# Editing a nanobody against a Thermomonosporaceae nucleotidyltransferase-like protein

The target, a nucleotidyltransferase-like protein from Thermomonosporaceae (possibly a single domain of it): MLASGVTPAFGTDGHLPCGRYRVDMEAAYDLLVGADRFKSSATRPHLWRNLTIYLLVFDDLEREYAGILGGCSIIHNLWIGGSFVSTKNEPDDIDLTVFTDAEAIDALKNKPGSGWIKDAFNRDKIQVRYGLDPHQVNYVAVPRVFRPTDMTLRERDYFRDRGRFDDWWQRTHPPGTVDKQAPTVESCVPARGYLEVTL

The starting nanobody binder, numbered sequentially: QVQLVESGGGLVQPGGSLRLSCAASRSIYDFYPMGWYRQAPGKERESVASHRPYGSAKYADSVKGRFTISRDNAKNTVYLQMNSLKPEDTAVYYCTTRVFGSRGESWGQGTQVTVSS

This is the structural model for those sequences.
Amino acid sequence: MLASGVTPAFGTDGHLPCGRYRVDMEAAYDLLVGADRFKSSATRPHLWRNLTIYLLVFDDLEREYAGILGGCSIIHNLWIGGSFVSTKNEPDDIDLTVFTDAEAIDALKNKPGSGWIKDAFNRDKIQVRYGLDPHQVNYVAVPRVFRPTDMTLRERDYFRDRGRFDDWWQRTHPPGTVDKQAPTVESCVPARGYLEVTL
Amino acid sequence: QVQLVESGGGLVQPGGSLRLSCAASRSIYDFYPMGWYRQAPGKERESVASHRPYGSAKYADSVKGRFTISRDNAKNTVYLQMNSLKPEDTAVYYCTTRVFGSRGESWGQGTQVTVSS
């Protein structure tokens, strides 16, 4: 677990050390956009702007339905990975996992404007409009000690999906491999870190 | 470490104009919504205007057509141009921004606007 307020640094391989690094939006901006190493990047500020616009649509829904939501957020947190979390100067997009609160989504079902929640995860449309590649994980709190046989279906899906993306964001291609090469034993081991961004 | 500094308030006659400024301490706030609220003596704070990053502005009905919010990203500053001022515009005006990483809005100290003969 990262210490609060400590931002990780890129290694000489251009990646963060393996692991998940918890930061807020300001620290993520400082590492990924505002850092001197990226001062010549055209794409990084543009993609960051689009990320904030994307998040504001969720924020607008949260404010409109605050009474129903009891002040809770629709988004629990983000994971940001891929080439945006590297020293690549001009990444094409931001790869992210968006942890949506399953109970909040249930509460907003059929409310005016809630169609955004579905639209927000239409990856082709969102990539064209915003340059984002969002993956949804329905977050469920599990405030108990449990065994695998005690999990509800929703809890099981949450842990499965969380585990899948925790693994995926730590993968990279070995040097000398081609894009779109199928995963191998070598490419499935952790090779880089990614960010958990609190909002 | 969000710092917002309002300026430009003062005393003005009805029908007059003022321009309020709000300087933010960092350029990261160019990516955040910024807005203006006001609070008259004995009343609740009310939203006056808001400006989304690279987007449109929203205004309270009581100020539409008279007030204009704008941004200067090179200066990390947002402005509220107030025209055709009325006595009911008398209030302390506060600049605010939403900072996703802090779960809340950050507020300036406020600047007094008084519209009186």
């Amino acid at each position: 677990m990262l210490a609060s307020g400590v931002t990780p640094a890129f290694g000489t391989d251009g990646h963060l050390p393996c692991g998940r690094y918890r930061v807020d939006m300001e620290a993520a901006y400082d590492l990924l956009v505002g850092a001197d190493r990226f001062k010549s990047s055209a794409t990084r500020p543009h993609l960051w702007r689009n990320l904030t616009i994307y998040l504001l649509v969720f924020d607008d829904l949260e404010r409109e339905y605050a009474g129903i939501l009891g002040g809770c957020s629709i988004i629990h947190n983000l994971w940001i990975g891929g080439s945006f979390v590297s020293t690549k100067n001009e990444p094409d997009d931001i790869d992210l996992t968006v942890f949506t609160d399953a109970e909040a989504i249930d509460a907003l079902k059929n409310k005016p404007g809630s169609g955004w929640i579905k639209d927000a995860f239409n990856r082709d449309k969102i990539q064209v409009r915003y340059g984002l590649d969002p993956h949804q994980v329905n977050y469920v709190a599990v405030p108990r000690v449990f065994r695998p046989t005690d999990m509800t279906l929703r809890e099981r899906d949450y842990f499965r999906d969380r585990g899948r993306f925790d693994d995926w964001w730590q993968r990279t291609h070995p040097p000398g491999t081609v894009d779109k090469q199928a995963p191998t034993v070598e490419s499935c081991v952790p090779a880089r870190g990614y960010l958990e961004v609190t909002l | 470490q969000v710092q917002l500094v309002e300026s430009g308030g003062g005393l003005v006659q009805p029908g007059g104009s003022l321009r309020l400024s709000c300087a933010a301490s960092r350029s990261i706030y160019d990516f955040y919504p910024m807005g203006w609220y006001r609070q008259a003596p004995g009343k609740e704070r009310e939203s006056v205007a808001s400006h989304r990053p690279y987007g449109s502005a929203k205004y309270a009905d009581s100020v539409k057509g008279r007030f204009t919010i704008s941004r200067d990203n090179a200066k990390n500053t947002v402005y509220l141009q107030m025209n055709s001022l009325k006595p009911e515009d008398t209030a302390v005006y506060y600049c605010t921004t939403r900072v996703f990483g802090s779960r809340g809005e950050s507020w300036g100290q406020g600047t007094q606007v008084t519209v009186s003969s």

All structures and outcomes here are computed predictions, not laboratory measurements.

## Round 1: Lys54, Val98 and Ser100

Giving the binder lysine in place of Tyr54, valine in place of Arg98 and serine in place of Phe100 is predicted to weaken binding. In the parent sequence, Tyr54 rests against target Arg49, Arg98 forms a salt bridge with target Asp59, and Phe100 covers target Met25, Thr52 and Leu56. The variant cannot be placed reliably, perhaps because it gives up both aromatic rings and a charge pair.

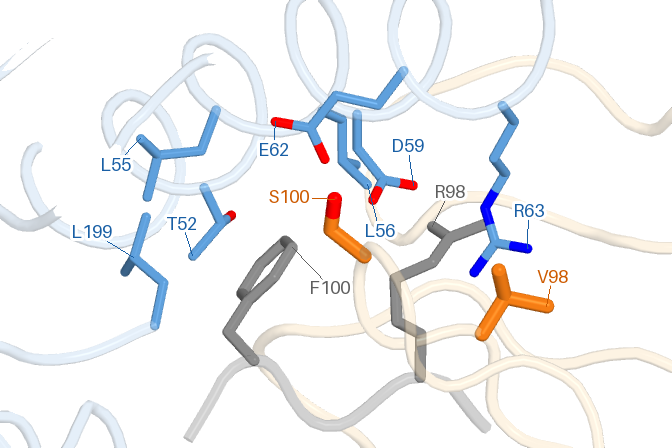
Serine in place of Phe100 and valine in place of Arg98, overlaid on the parent's pose near target Leu56, Asp59 and Arg63, with old side chains gray, new ones orange and target residues blue. In every panel, a dashed line is a polar contact in that particular model; the text counts only contacts that most of the models share.

## Round 2: Phe29, Gly52 and Leu100

Phenylalanine in place of Tyr29, glycine in place of Arg52 and leucine in place of Phe100 are computed to be unfavorable together. Binder Tyr29 only grazes target Glu26, whereas Arg52 pairs with target Asp60. Losing that salt bridge is a plausible cost, though no dependable complex emerges to show it. The starting design remains the parent.

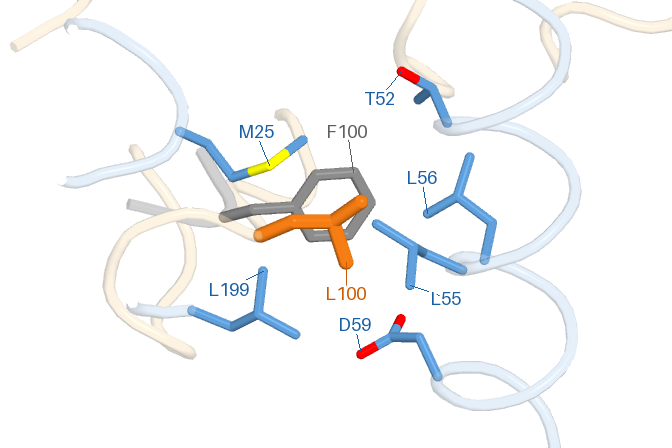
Leucine in place of Phe100, with target Met25, Thr52 and Leu56.

## Round 3: Ile33 and Arg55

With isoleucine in place of Pro33 and arginine in place of Gly55, the design is predicted to bind much more strongly, and it becomes the parent sequence. Ile33 keeps proline's contact with target Leu56, and Arg55 now lies against that leucine too, where glycine had no lasting partner.

The binder also shifts: its Tyr29 settles against target Glu26 and Asp30, hydrogen-bonding to the latter, while its Phe31 leaves target Arg49. The gain may come from this reseating as much as from either side chain.

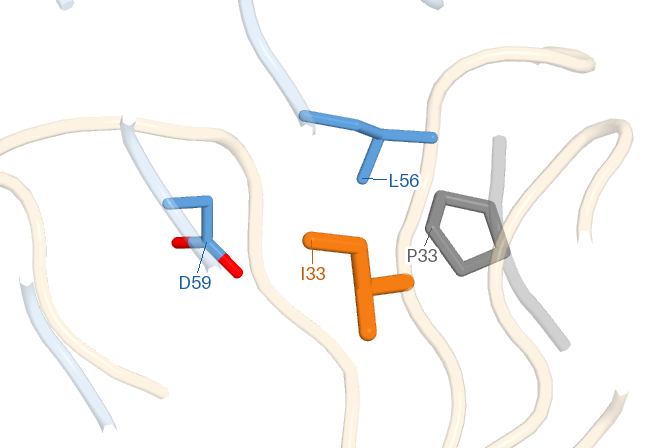
Isoleucine in place of Pro33, with target Leu56 and Asp59.

## Round 4: Ile32, Lys52 and Leu101

Isoleucine in place of Tyr32, lysine in place of Arg52 and leucine in place of Gly101 are predicted to strengthen binding, and all are carried forward. Gly101 offered only a backbone hydrogen bond to target Ser73. Leu101 nestles among target Leu55, Phe58, Asp59, Glu62, Ile75 and Leu199, and its backbone bonds to Asp59 instead. Burying a leucine in this largely nonpolar pocket is a likely benefit.

Lys52 retains the salt bridge to target Asp60, adds one to Asp59 and leans on Leu56. These gains appear to outweigh the loss of Tyr32's hydrogen bond to target Glu26 and of binder Pro53's contact with target Thr52.

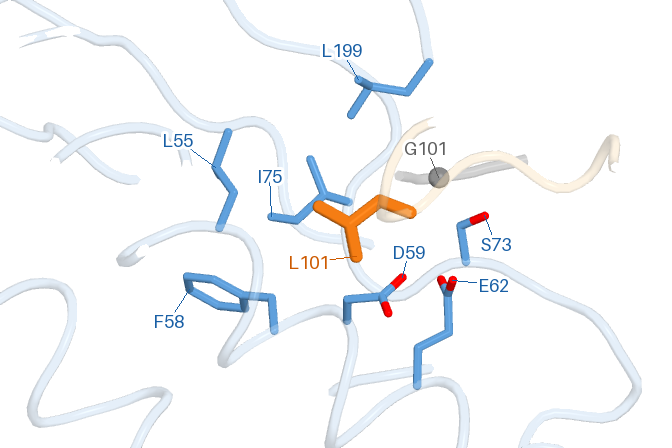
Leucine in place of Gly101, with target Leu55, Phe58, Ile75 and Leu199.

## Round 5: Lys29, Lys98 and Tyr101

Lysine in place of Tyr29, lysine in place of Arg98 and tyrosine in place of Leu101 are predicted to be severely damaging. The binding mode becomes uncertain. Lys98 preserves the charge that pairs with target Asp59, but the ring bonded to target Asp30 is gone, and tyrosine may be too large for leucine's pocket.

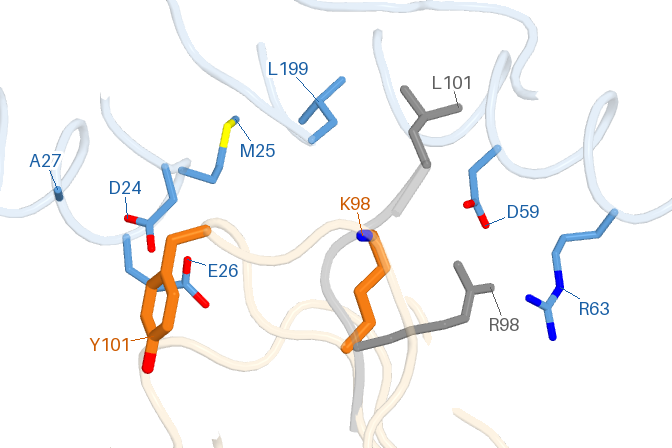
Tyrosine in place of Leu101 and lysine in place of Arg98, overlaid on the parent's pose with target Met25, Asp59, Arg63 and Leu199.

## Round 6: Ile29, Arg31 and Tyr101

Combining isoleucine in place of Tyr29, arginine in place of Phe31 and tyrosine in place of Leu101 is computed to be highly unfavorable. The parent's Phe31 sits against target Met25, Glu26, Tyr29, Trp48 and Thr52, a partly aromatic patch that probably suits a ring better than a charge. Binder positions 29 and 101 are again disturbed, and no trustworthy structure separates the effects.

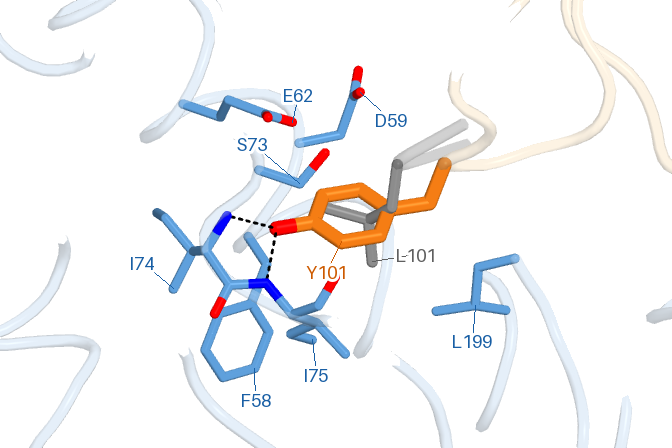
Tyrosine in place of Leu101, with target Phe58, Ile75 and Leu199.

## Round 7: Tyr33 and Gln98

Tyrosine in place of Ile33 and glutamine in place of Arg98 are predicted to weaken binding greatly. The variant finds no convincing placement. Neutral glutamine cannot reproduce the salt bridge to target Asp59, and tyrosine may crowd target Leu56, which the smaller proline and isoleucine both accommodate.

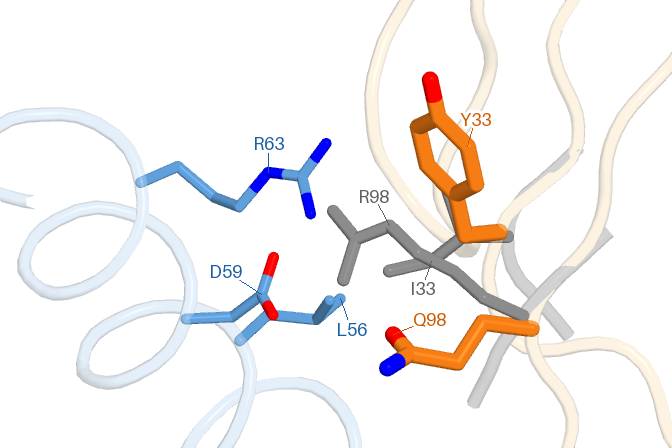
Glutamine in place of Arg98 and tyrosine in place of Ile33, overlaid on the parent's pose with target Leu56, Asp59 and Arg63.

## Round 8: Tyr26, Arg52 and Val98

Tyrosine in place of Arg26, arginine in place of Lys52 and valine in place of Arg98 are computed to be very unfavorable. Binder Arg26 by now only brushes target Glu26, but Lys52 and Arg98 both engage target Asp59. Since Arg52 earlier paired with target Asp60 alone, Asp59 may lose both partners, although the modelled complex is too uncertain to confirm this.

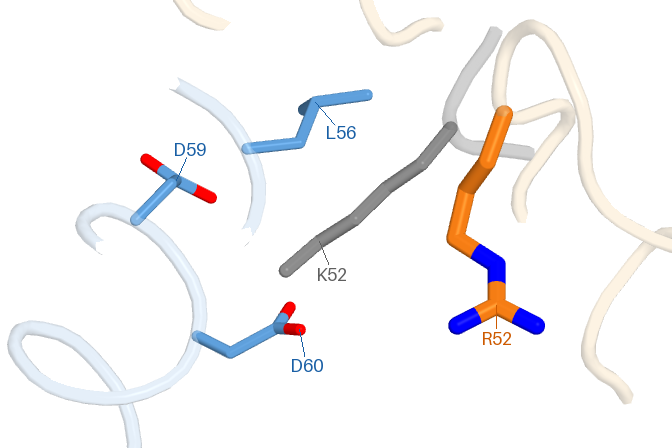
Arginine in place of Lys52, overlaid on the parent's pose with target Leu56, Asp59 and Asp60.

## Round 9: His55 and Leu100

Histidine in place of Arg55 and leucine in place of Phe100 are predicted to be tolerated, with essentially no change, so the parent sequence stays. Leu100 keeps phenylalanine's contacts with target Thr52, Leu55 and Leu56, but not Met25 or Asp59. His55 gives up the salt bridge that Arg55 makes in this parent with target Asp60.

Elsewhere, binder Lys52 releases target Asp59 and binder Pro53 regains target Thr52. Evidently neither the ring at 100 nor the arginine at 55 is indispensable.

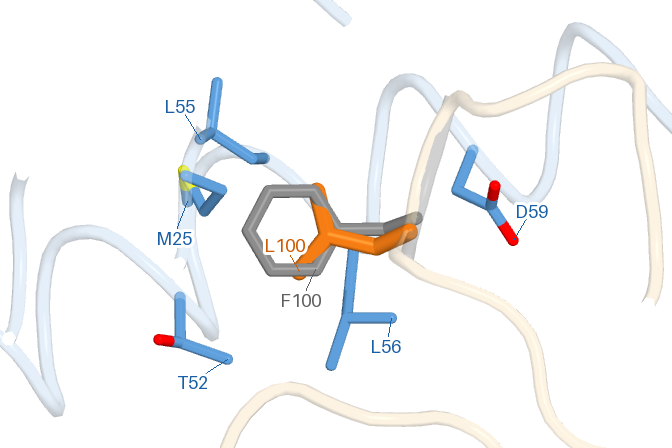
Leucine in place of Phe100, with target Thr52, Leu55 and Leu56.

## Round 10: Thr53 and Gln101

A large loss of binding is predicted for threonine in place of Pro53 with glutamine in place of Leu101. No reliable pose results. Proline touches target Leu56 and may stiffen the binder's CDR2 loop, while glutamine would bring a polar amide into the pocket lined by target Phe58 and Ile75.

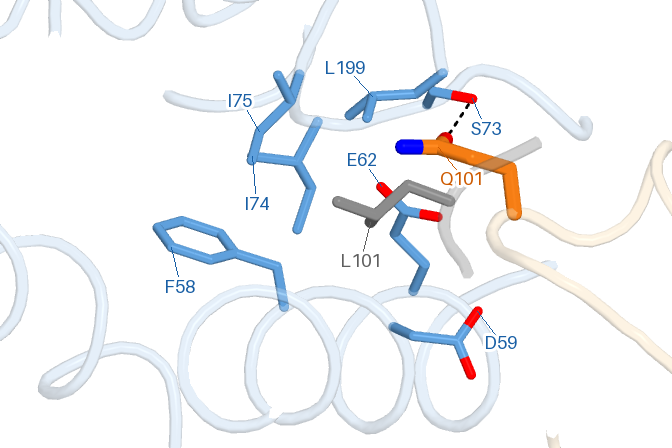
Glutamine in place of Leu101, with target Phe58, Ile75 and Leu199.

## Round 11: Asp32, Leu55 and Val100

Aspartate in place of Ile32, leucine in place of Arg55 and valine in place of Phe100 are predicted to be strongly damaging. The binder's position is left unresolved. Asp32 would put a negative charge near target Glu26, inviting repulsion. Leu55 cannot pair with target Asp60, but round 9 tolerates losing that bridge, so its loss is probably not the whole explanation.

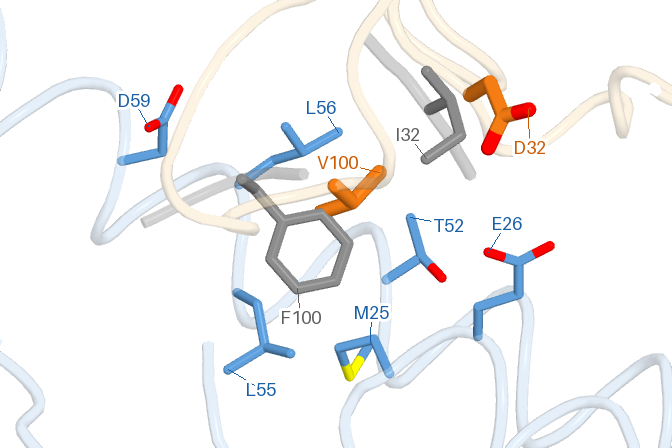
Valine in place of Phe100 and aspartate in place of Ile32, with target Met25, Glu26 and Leu56.

## Round 12: Met53 and Thr100

Methionine in place of Pro53 and threonine in place of Phe100 are computed to be deeply unfavorable. Both original residues touch target Leu56, and the variant has no well-defined seat. Removing proline may loosen CDR2, and threonine's hydroxyl may suit this nonpolar surface poorly.

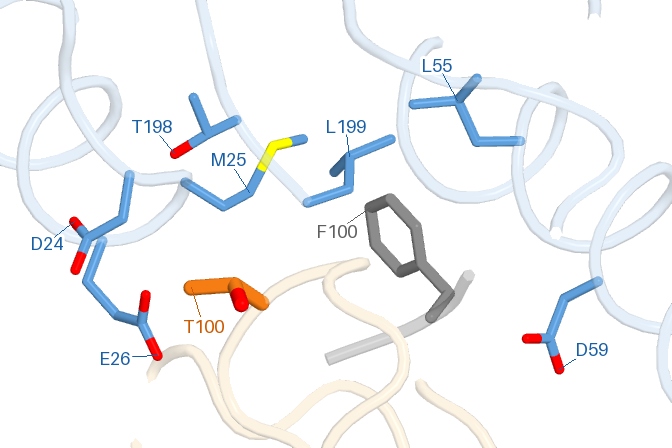
Threonine in place of Phe100, overlaid on the parent's pose with target Met25, Leu55 and Asp59.

## Round 13: Trp33, Tyr102 and Gly105

Tryptophan in place of Ile33, tyrosine in place of Ser102 and glycine in place of Glu105 are predicted to weaken binding sharply. Glycine removes a salt bridge to target Arg63, and tryptophan may overfill the space beside target Leu56. Binder Ser102 only skims target Leu199, and without a credible complex its replacement is hard to judge.

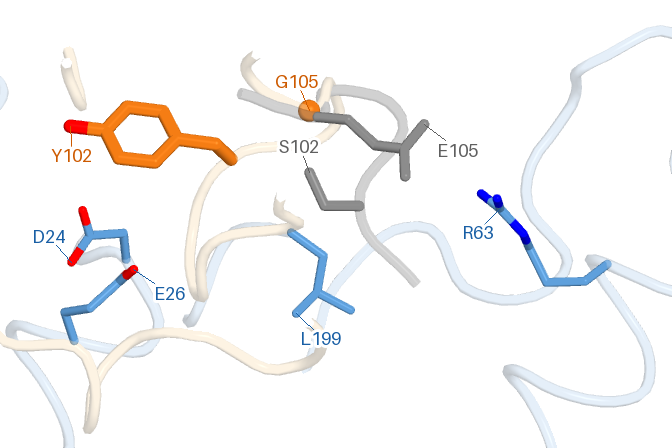
Tyrosine in place of Ser102 and glycine in place of Glu105, overlaid on the parent's pose with target Arg63 and Leu199.

## Round 14: Thr31, Trp54 and Tyr100

Threonine in place of Phe31, tryptophan in place of Tyr54 and tyrosine in place of Phe100 are predicted to do heavy damage. The arrangement on the target becomes doubtful. All three original rings meet target Thr52, so shrinking one while enlarging the others could spoil a shared fit along that helix.

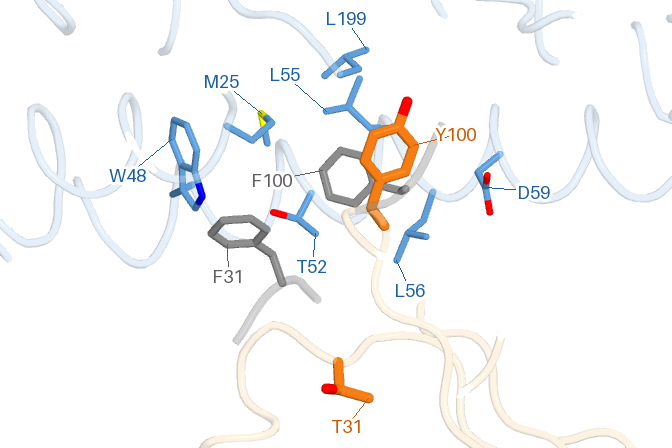
Tyrosine in place of Phe100 and threonine in place of Phe31, with target Met25, Trp48, Thr52 and Leu56.

## Round 15: Ile54 and Tyr103

The pairing of isoleucine in place of Tyr54 with tyrosine in place of Arg103 is computed to be highly unfavorable. Binder Arg103 hardly reaches target Gly71 and Ser73, whereas Tyr54 lies across target Arg49, Thr52 and Ile53. Losing that flat ring seems the likelier cause, though the variant cannot be positioned with confidence.

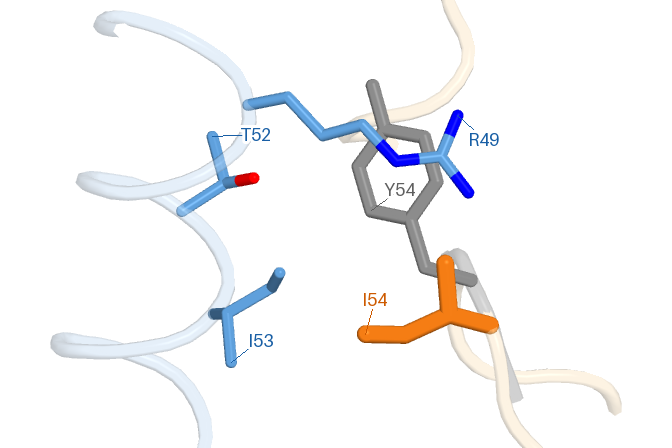
Isoleucine in place of Tyr54, with target Arg49, Thr52 and Ile53.

## Round 16: Pro57 and Pro100

Proline in place of Ala57 and proline in place of Phe100 are predicted to be advantageous, and this variant becomes the parent sequence. Position 57 has no persistent target contact before or after. Pro100 keeps only target Leu56, giving up Met25, Thr52, Leu55 and Asp59.

The contacts therefore do not explain the gain. Proline restricts the backbone, so either edit might hold the binder in a suitable shape, with Pro100 perhaps steadying its neighbor Leu101.

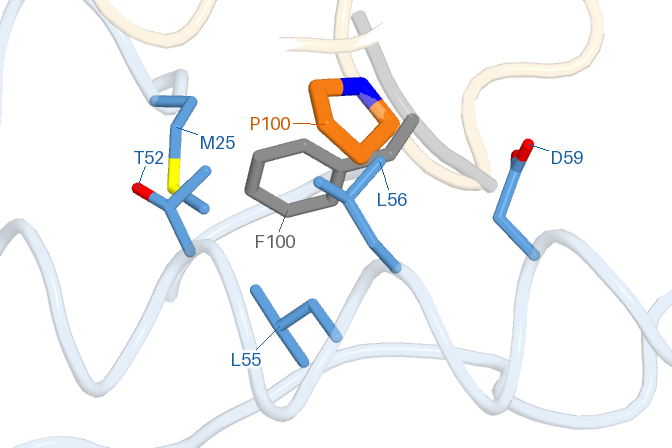
Proline in place of Phe100, with target Thr52, Leu55 and Leu56.

## Round 17: Asp54, Lys99 and Trp101

Aspartate in place of Tyr54, lysine in place of Val99 and tryptophan in place of Leu101 are predicted to weaken binding drastically. Trp101 keeps target Leu55 and Leu199 but reaches to Met25 and Thr52, abandoning Phe58, Glu62, Ile75 and the backbone bond to Asp59. It appears too bulky for the pocket. Asp54 retains only target Ile53, and binder Tyr29 loses target Glu26 and Asp30.

Lys99 trades valine's contact with target Met25 for a salt bridge to target Glu26, and binder Asp30 pairs with target Arg49. These new charge pairs apparently cannot offset the lost packing.

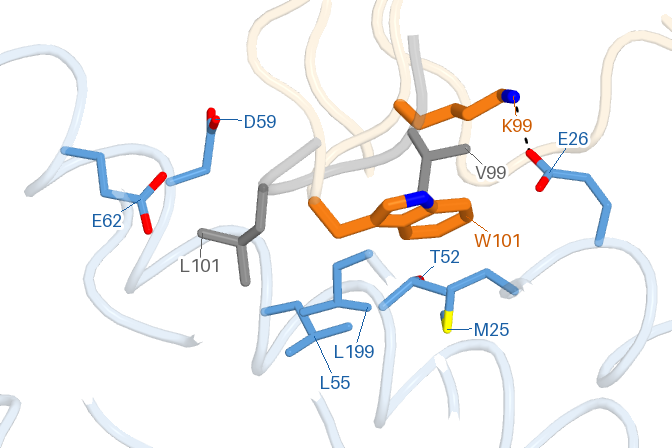
Tryptophan in place of Leu101 and lysine in place of Val99, with target Met25, Glu26, Leu55 and Leu199.

## Round 18: Val32 and Gly54

Valine in place of Ile32 and glycine in place of Tyr54 are computed to be unfavorable. Val32 loses only a faint contact with target Glu26. Gly54 leaves target Thr52 and merely grazes Arg49 and Ile53, while binder Lys52 loses its bridge to target Asp59. The missing tyrosine ring is the more plausible cost.

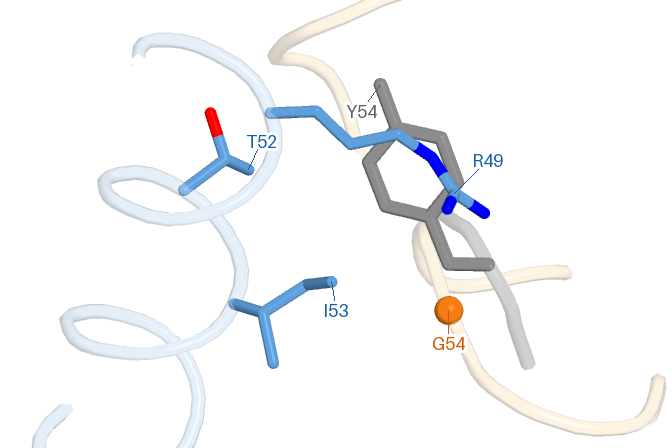
Glycine in place of Tyr54, with target Arg49, Thr52 and Ile53.

## The resulting design

The best design comes from round 16 and carries Ile32, Ile33, Lys52, Arg55, Pro57, Pro100 and Leu101. It has a confidently modelled interface and is predicted to bind far more strongly than the starting nanobody.

Its sequence: QVQLVESGGGLVQPGGSLRLSCAASRSIYDFIIMGWYRQAPGKERESVASHKPYRSPKYADSVKGRFTISRDNAKNTVYLQMNSLKPEDTAVYYCTTRVPLSRGESWGQGTQVTVSS

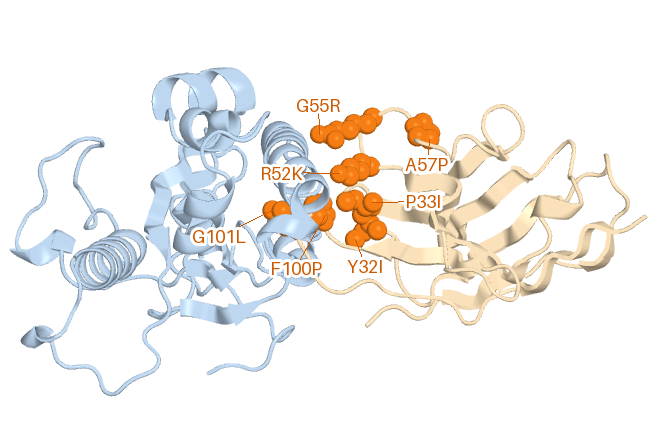
The whole final complex, with the target pale blue, the binder pale orange and side chains that differ from the start as orange spheres.

## What this target wants from a binder

Because edits always come in groups, preferences at single positions are inferences. The predictions favor leucine at binder position 101, in the pocket formed by target Leu55, Phe58, Ile75 and Leu199. Around target Leu56 they favor compact nonpolar residues: Ile33, Pro53 and Pro100, with leucine also tolerated at 100.

They also favor keeping the binder's aromatic rings: Tyr29 bonded to target Asp30, Phe31 against target Tyr29 and Trp48, and Tyr54 across target Arg49, Thr52 and Ile53. Target Asp59 and Asp60 are best met by positive charges, from binder Lys52, Arg98 and the more dispensable Arg55. Every variant that replaces Arg98 fares worse, even though this residue sits near the like-charged target Arg63.

The predictions argue against large rings at binder positions 33 and 101, polar side chains at 100 and 101, a negative charge at 32, and new salt bridges gained at the expense of a close fit.